Q: The target is a SnoaL-like domain-containing protein from Pseudomonadota: MDTDKLIELTRNYVTLSNDHNLPFIQPLFADDATYHSAYFGEYKGSAVIHAMMTSFFTRFPDVHWEVAEYRGIEDNGVEFAFVITGLDASSGERVIRQGIERIYFTPDDLIKHIEVLKPHN

The starting antibody Fv has heavy (HC) and light (LC) chains, each numbered sequentially: VH: QVQLVQSGAEVKKPGASVKVSCKASGYTFTRIVIHWVRQAPGQGLEWIGYIFGRKGDAYYNQKFKNRVTMTRDTSTSTAYMELSRLRSEDTAVYYCARGPLIVTDSRRGMDIWGQGTTLTVSS VL: DIQMTQSPSSLSASVGDRVTITCKASQSLLQGGKNKLNWYQQKPGKAPKLLIYAASSLQSGVPSRFSGSGSGTDFTLTISPVQAEDFATYYCQQSVGYSYTFGAGTKLELK

Predicted structure:
């Protein structure tokens, strides 16, 4: 495991997410990757995750993640705190939310699992 | 030096297939996307599709669906495009071009191009 | 697919002129706050060369006499002043979503 490499991969994922570049995001995932969000549930498989992300960017067409720093964690993971901002097209209101995200990688540098956590409540 | 070197010119009959190669050097192949673009004589550029060097996922222009297959060999840093059921309208120069996979701005476009491979399809 | 309409199809200019080339998209190219529009130059017998990405960003090594502008559906490439080596065909290209599209091209000829 190379923590600097995993952080670089995580920065790239956040950059592509802020670019809303769904075609370039999808191949970052292992085929059997999993995604768990405290906000919107569980998704299994890269195709299912891709469909969820497609719906998310449709609902939040200018959504942006602000991340100050990344840190390595156990099990080939990287953790970062984020602030998300954007227009919720379904309500017409602008939202600001905080969270914590953890991304875990396979030995082949593919995303194995993403965990999105609420800040303390 | 980053280079893309393509296989040589091809002459084919209608109904045949062609497989064009594109060898990348001077860059980490698993960190790029390879695009394929063609240009018929006297015509503009036409995008065919792209393939990711690392995972091999490919996306195709719908026009070429079911006739084009893109593959790659990471051990030789080579991308391939195969076009089947050739017609005279497939006569063109075929280019490969790279786009970076991991960048701070993923929309930097196709910045390095191969020299082109001329395909002539005639009966 | 997003259709890309370039105009004019050709134009004549002298060295030193200011020229503009337009590109119109059938739908907005704005995605994630960025315009996914690139400009390429192609000389006869040669591969295309990237000039401008993200509508207005100049590719490394491209002279500052090239500039891009526009947003959404309407984009412009400007060359000022035109130099002898600038006589070529220019293409716009969109990179929104899963399928890319080039404009038909604009040929810039010596008057």
């Amino acid at each position: 495991m190379d923590t600097d490499k995993l952080i670089e991969l995580t920065r790239n994922y956040v950059t592509l997410s802020n670019d809303h570049n769904l075609p370039f995001i999808q191949p970052l995932f292992a085929d059997d990757a999993t995604y768990h969000s405290a906000y919107f549930g569980e998704y299994k498989g890269s195709a299912v995750i891709h469909a969820m992300m497609t719906s998310f960017f449709t609902r939040f067409p200018d959504v942006h993640w602000e991340v100050a720093e990344y840190r390595g964690i156990e099990d080939n993971g990287v953790e970062f705190a984020f602030v998300i901002t954007g227009l919720d097209a379904s309500s017409g209101e602008r939202v600001i939310r905080q969270g914590i995200e953890r991304i875990y990688f396979t030995p082949d540098d593919l995303i194995k699992h993403i965990e999105v956590l609420k800040p303390h409540n | 030096q980053v280079q893309l070197v393509q296989s040589g010119a091809e002459v084919k009959k209608p109904g045949a297939s062609v497989k064009v190669s594109c060898k990348a050097s001077g860059y980490t192949f698993t960190r790029i996307v390879i695009h394929w673009v063609r240009q018929a004589p006297g015509q503009g550029l036409e995008w065919i599709g792209y393939i990711f060097g690392r995972k091999g996922d490919a996306y195709y222009n719908q026009k070429f669906k079911n006739r084009v297959t893109m593959t790659r060999d990471t051990s030789t840093s080579t991308a391939y495009m195969e076009l089947s059921r050739l017609r005279s309208e497939d006569t063109a120069v075929y280019y490969c071009a790279r786009g970076p996979l991991i960048v701070t701005d993923s929309r930097r476009g196709m910045d390095i191009w191969g020299q082109g491979t001329t395909l002539t399809v005639s009966s | 697919d997003i259709q890309m309409t370039q105009s004019p199809s050709s134009l004549s200019a002298s060295v030193g002129d200011r020229v503009t080339i337009t590109c119109k998209a059938s739908q907005s190219l704005l995605q994630g706050g960025k315009n996914k529009l690139n400009w390429y130059q192609q000389k006869p017998g040669k591969a295309p060369k990237l000039l401008i990405y993200a509508a207005s960003s100049l590719q490394s090594g491209v002279p500052s006499r090239f500039s891009g502008s526009g947003s959404g559906t309407d984009f412009t490439l400007t060359i000022s002043p035109v130099q002898a080596e600038d006589f070529a065909t220019y293409y716009c290209q969109q990179s929104v979503g899963y399928s890319y599209t080039f404009g038909a091209g604009t040929k810039l000829e010596l008057k």

A: Every structure and every effect on binding discussed here is computed rather than measured.

Q: What happens in the first round, with HC R54→F / LC Q31→Y / LC G32→S?

A: The predicted effect is strongly negative. In the starting design, LC Q31 rests against target H20, LC G32 skirts target N18, D19 and H20, and HC R54 grazes target D109 and L110. Larger LC side chains may crowd the H20 region, but the variant cannot be placed reliably, and no single edit can be blamed.

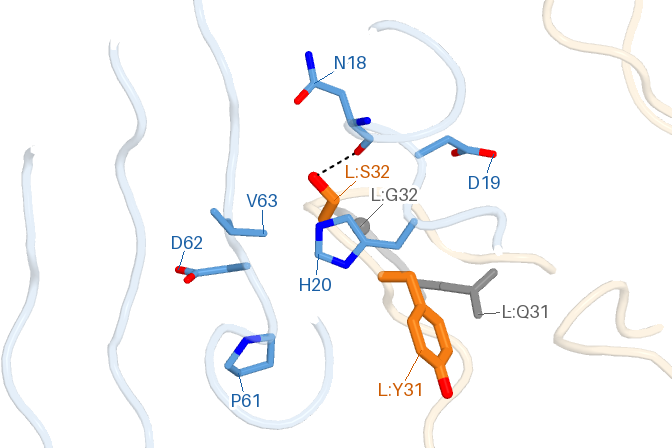
LC G32→S / LC Q31→Y near target N18, D19 and H20, with old side chains gray, new ones orange and target residues blue. Each close-up shows one of several predicted models, with close polar atoms joined by dashes; the discussion ignores those that don't recur across predictions.

Q: What about HC L101→R / HC S106→L / LC Y98→R?

A: This has a large negative predicted effect. Originally HC L101 lies against target F24, HC S106 hydrogen-bonds to target D19, and LC Y98 meets target P23 and H50. The new contacts are uncertain, though charging two packing positions while removing a hydrogen-bonding hydroxyl plausibly mismatches this surface.

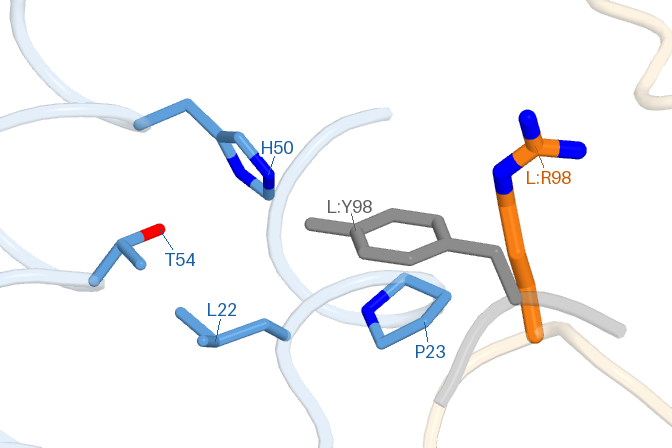
LC Y98→R, overlaid on the earlier pose, near target P23 and H50.

Q: And LC Y98→Q alone?

A: The predicted effect is strongly negative. Tyrosine lays its ring against target P23 and H50 and hydrogen-bonds to H50. No dependable pose emerges with glutamine, which can form hydrogen bonds but probably cannot replace that broad aromatic surface.

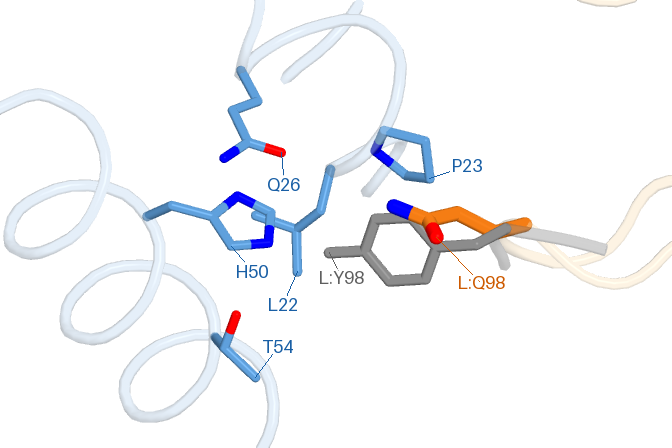
LC Y98→Q beside target P23, Q26 and H50.

Q: How does HC Y59→M / HC V103→Y / LC G32→N fare?

A: Its predicted effect is negative. HC Y59 hydrogen-bonds to target Q26, a role methionine fills poorly, while HC V103 reaches target N12 through its backbone. Extra bulk there or at LC G32 might also interfere, but the variant's placement is too uncertain to tell.

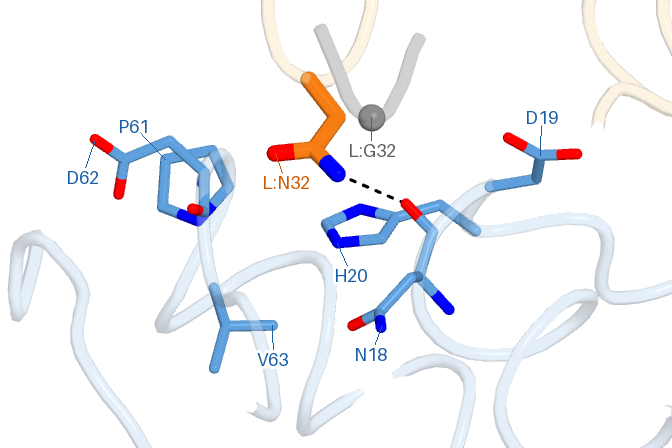
LC G32→N near target N18, D19, H20 and P61.

Q: What comes of HC F52→P / HC V103→T / LC Q31→I?

A: A sharply negative predicted effect, so the starting design remains the current lead. HC F52 covers target F24 and P27, a nonpolar patch. Proline removes that ring and may reshape CDR-H2, while the other edits alter residues meeting target N12 and H20. Without a trustworthy pose, the cause stays open.

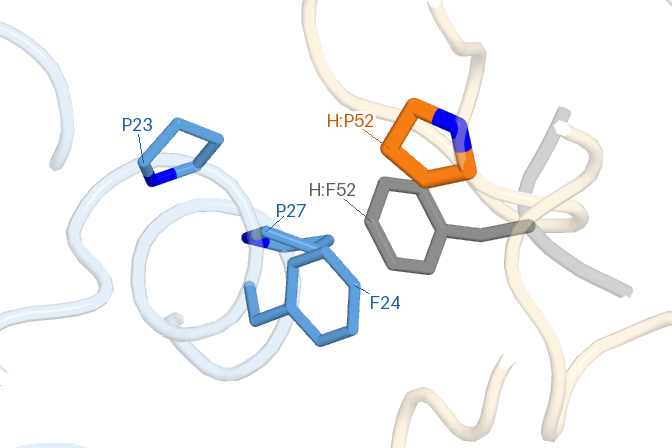
HC F52→P beside target P23, F24 and P27.

Q: What does HC R31→N / HC R54→I / HC L101→F do?

A: The predicted effect is positive, and all three edits enter the current lead. HC F101 keeps the contact with target F24 and extends to P27 and L28. HC I54 settles against target L110, as does HC K55. Meanwhile, HC position 31 gives up its salt bridge to target E8, and LC K36 loses its hydrogen bond to the target D19 backbone. Broader nonpolar packing seems to outweigh those losses, though the edits' shares cannot be separated.

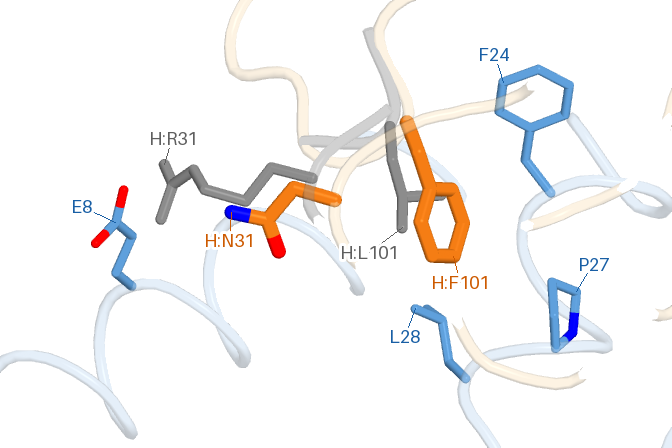
HC L101→F / HC R31→N with target E8, F24, P27 and L28.

Q: How about HC K55→A / HC R108→A / LC G97→R?

A: Here the predicted effect is heavily negative. HC K55 leans on target P27 and L110, hydrogen-bonds to the F29 backbone and forms a salt bridge with D31. Alanine has neither the reach nor the charge for this. HC R108 has no stable contact and LC G97 only brushes target P23, so losing the lysine is a plausible cause, although no reliable pose confirms it.

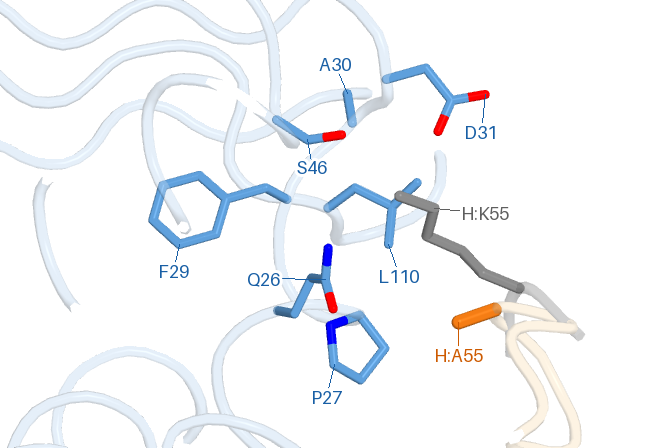
HC K55→A, overlaid on the earlier pose, near target P27, F29, D31 and L110.

Q: What follows from HC P100→L / HC I102→A / LC G97→D?

A: The prediction is a large negative effect. HC A102 makes a backbone hydrogen bond to target N12 in place of isoleucine's packing, and HC F101 loses target P27. HC S106 gains hydrogen bonding to target D19, but HC D105 also approaches that like charge. The other two edited positions stay marginal. Lost packing and repulsion may together outweigh the new bonds.

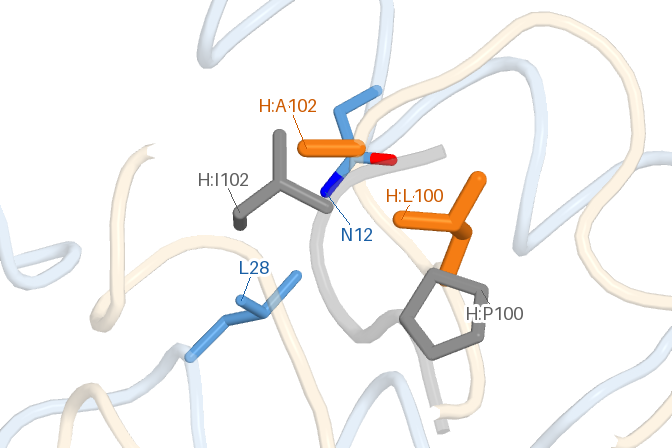
HC I102→A / HC P100→L with target N12 and L28.

Q: And the round with HC F101→D / HC I102→L / LC Y98→V?

A: It is strongly negative in predicted effect, with no dependable placement. Aspartate would put a charge against nonpolar target F24, P27 and L28, where shedding water is likely costly. Valine also removes the LC Y98 ring and hydroxyl, so the milder change at HC I102 cannot be judged separately.

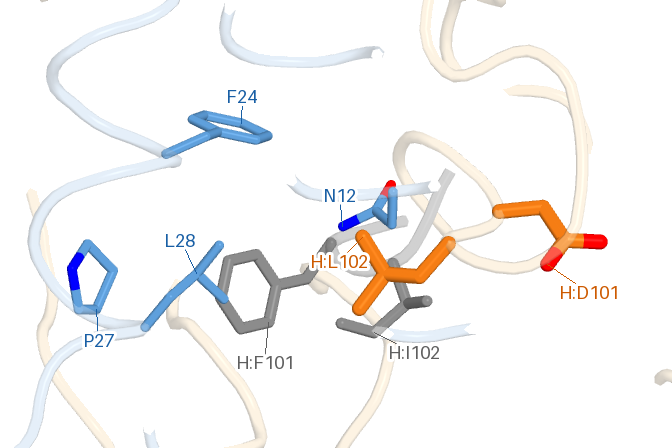
HC I102→L / HC F101→D near target N12, F24, P27 and L28.

Q: What is the result of HC I54→R / HC V103→S / LC Q31→S?

A: The predicted effect is negative. HC R54 keeps contact with target L110 and adds a salt bridge to D109, and LC K36 regains its bond to the target D19 backbone. However, HC S103 loses the backbone hydrogen bond to target N12, and LC S31 only skims target H20. The gains apparently do not cover these losses.

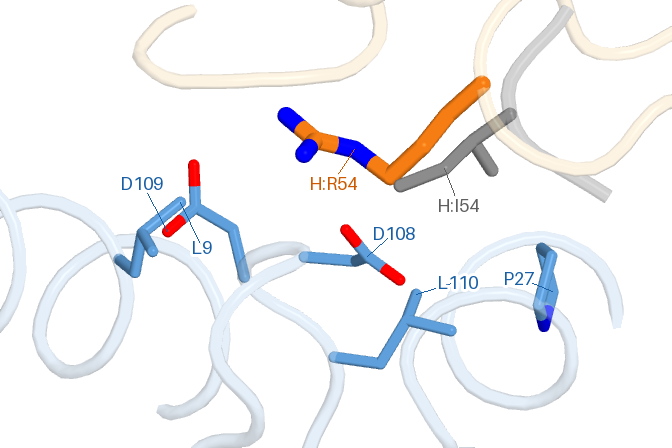
HC I54→R near target P27, D109 and L110.

Q: What about HC G99→E by itself?

A: Its predicted effect is positive, and it joins the current lead. Glycine makes no lasting contact, whereas glutamate reaches target F24, although HC K55 slips off target L110. No salt bridge appears, so the benefit may come from the side chain's carbon stem filling space beside the ring.

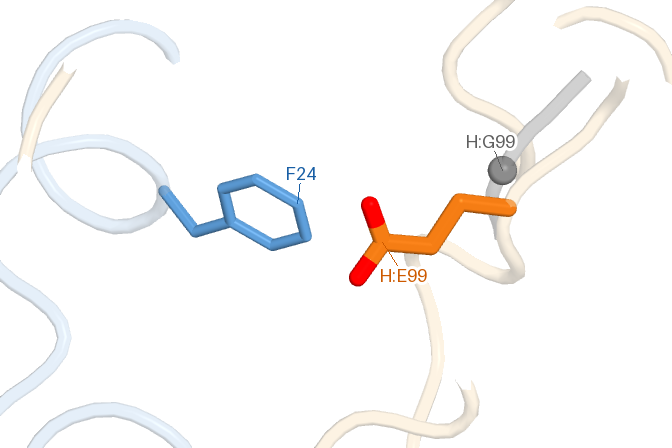
HC G99→E beside target F24.

Q: How does HC V33→K / HC E99→Y / LC Y98→H turn out?

A: Strongly negative, as predicted effects go. HC V33 and HC E99 both touch target F24, where a long charged lysine or a bulky tyrosine may not fit. Histidine may also fail to reproduce the bond from LC Y98 to target H50. These remain guesses because the variant's pose is unresolved.

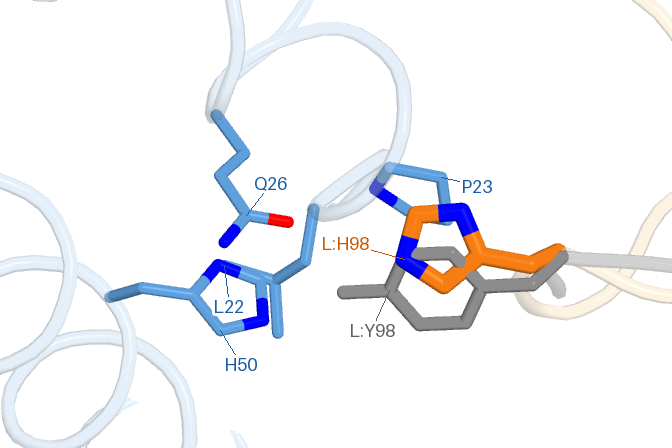
LC Y98→H near target P23, Q26 and H50.

Q: And HC V103→S alone?

A: The predicted effect is positive, so serine is carried forward. Both residues make the same backbone hydrogen bond to target N12, and the contacts do not explain the gain. The result suggests that the earlier setback involving this serine arose from its companion edits or the different background.

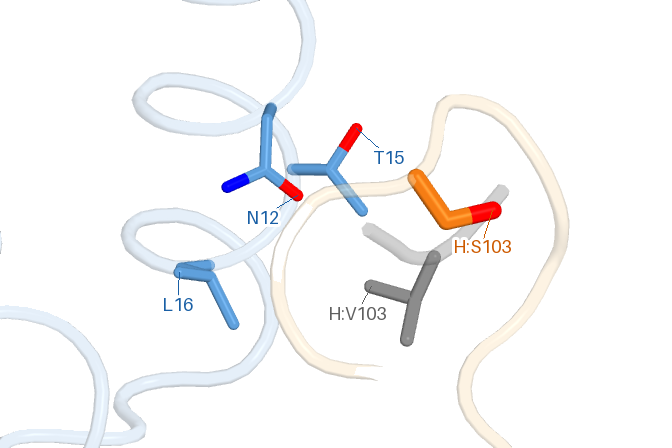
HC V103→S beside target N12, T15 and L16.

Q: What does HC T104→V change?

A: It has a negative predicted effect. Threonine lightly touches target E8 and R11, while valine just reaches target T15. A hydroxyl may suit those charged neighbors better than a methyl group, but such faint contacts are weak evidence.

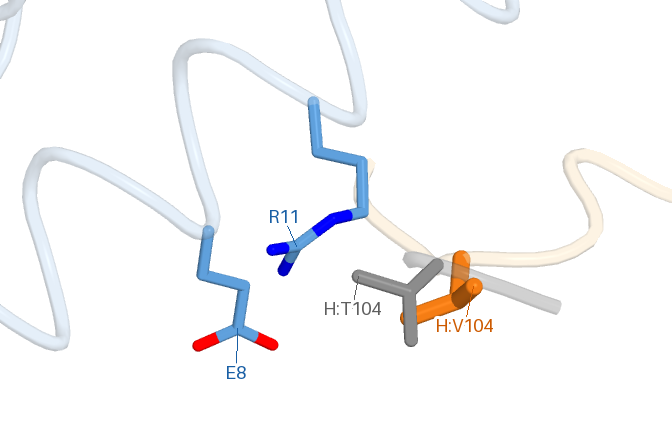
HC T104→V near target E8 and R11.

Q: What about HC N31→H?

A: The predicted effect is about neutral, and the current lead keeps asparagine. Neither side chain holds a consistent contact with the target, which fits the lack of change.

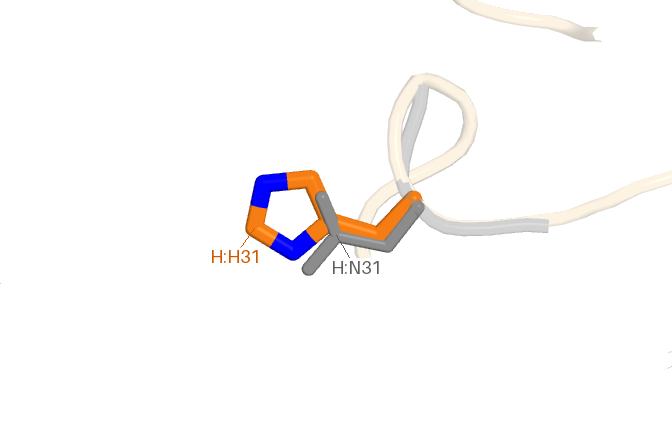
HC N31→H, with no target residue close enough to draw.

Q: And HC N31→H / HC G53→P / HC F101→L?

A: Together they have a positive predicted effect, and all are kept. HC H31 now hydrogen-bonds to target D109. HC L101 retains packing with target F24 and L28 and a backbone bond to N12, giving up target P27, which HC I54 picks up. HC P53 makes no persistent contact but may stiffen CDR-H2. Since histidine alone is neutral, the gain seems to need at least one of the other edits.

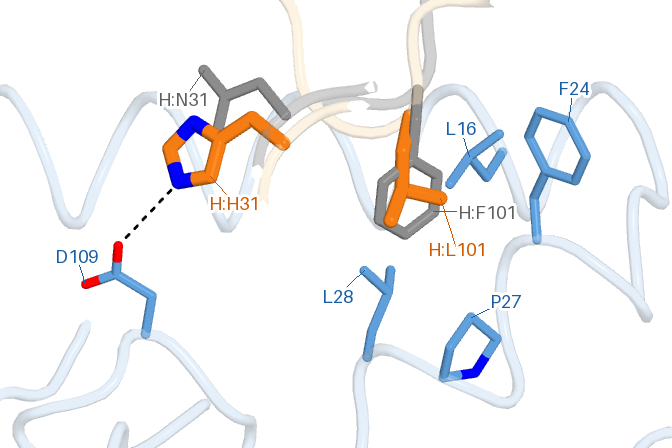
HC F101→L / HC N31→H with target F24, P27, L28 and D109.

Q: Which design is best overall?

A: The one that this round produces: VH: QVQLVQSGAEVKKPGASVKVSCKASGYTFTHIVIHWVRQAPGQGLEWIGYIFPIKGDAYYNQKFKNRVTMTRDTSTSTAYMELSRLRSEDTAVYYCAREPLISTDSRRGMDIWGQGTTLTVSS VL: DIQMTQSPSSLSASVGDRVTITCKASQSLLQGGKNKLNWYQQKPGKAPKLLIYAASSLQSGVPSRFSGSGSGTDFTLTISPVQAEDFATYYCQQSVGYSYTFGAGTKLELK

Relative to the start, it carries HC R31→H / HC G53→P / HC R54→I / HC G99→E / HC V103→S, with the LC unchanged. The combined predicted effect is strongly positive, and the interface is modelled with confidence.

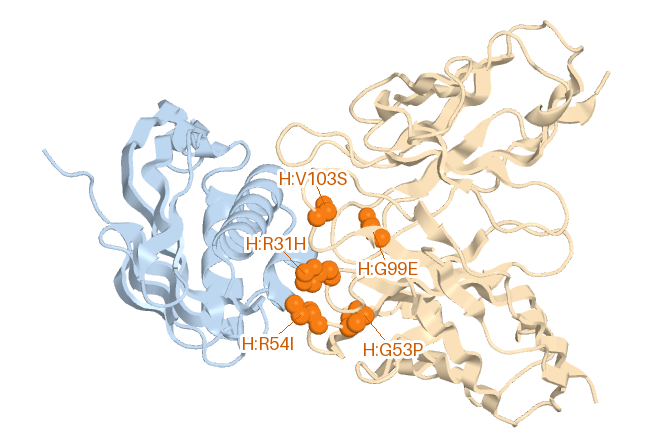
The final complex, with the target pale blue, the binder pale orange and side chains that differ from the start as orange spheres.

Q: What does this target want from a binder?

A: The predictions favor nonpolar cover over target F24, P27, L28 and L110, supplied by HC V33, F52, I54 and I102, with leucine or phenylalanine at HC 101. Glutamate at HC 99 adds packing against target F24.

Around that patch, they favor well-placed polar partners: HC K55 for target D31 and the F29 backbone, HC Y59 for target Q26, HC H31 for target D109, LC Q31 for target H20 and LC K34 for target D19. LC 98 does best as tyrosine, against target P23 and H50. The CDR-H3 backbone bonds to target N12, with serine preferred at HC 103 and threonine at HC 104.

Single edits argue against glutamine at LC 98 and valine at HC 104. Combined edits warn, less directly, against charge at HC 33 or 101, proline at HC 52, and trimming HC K55 or HC I102 to alanine.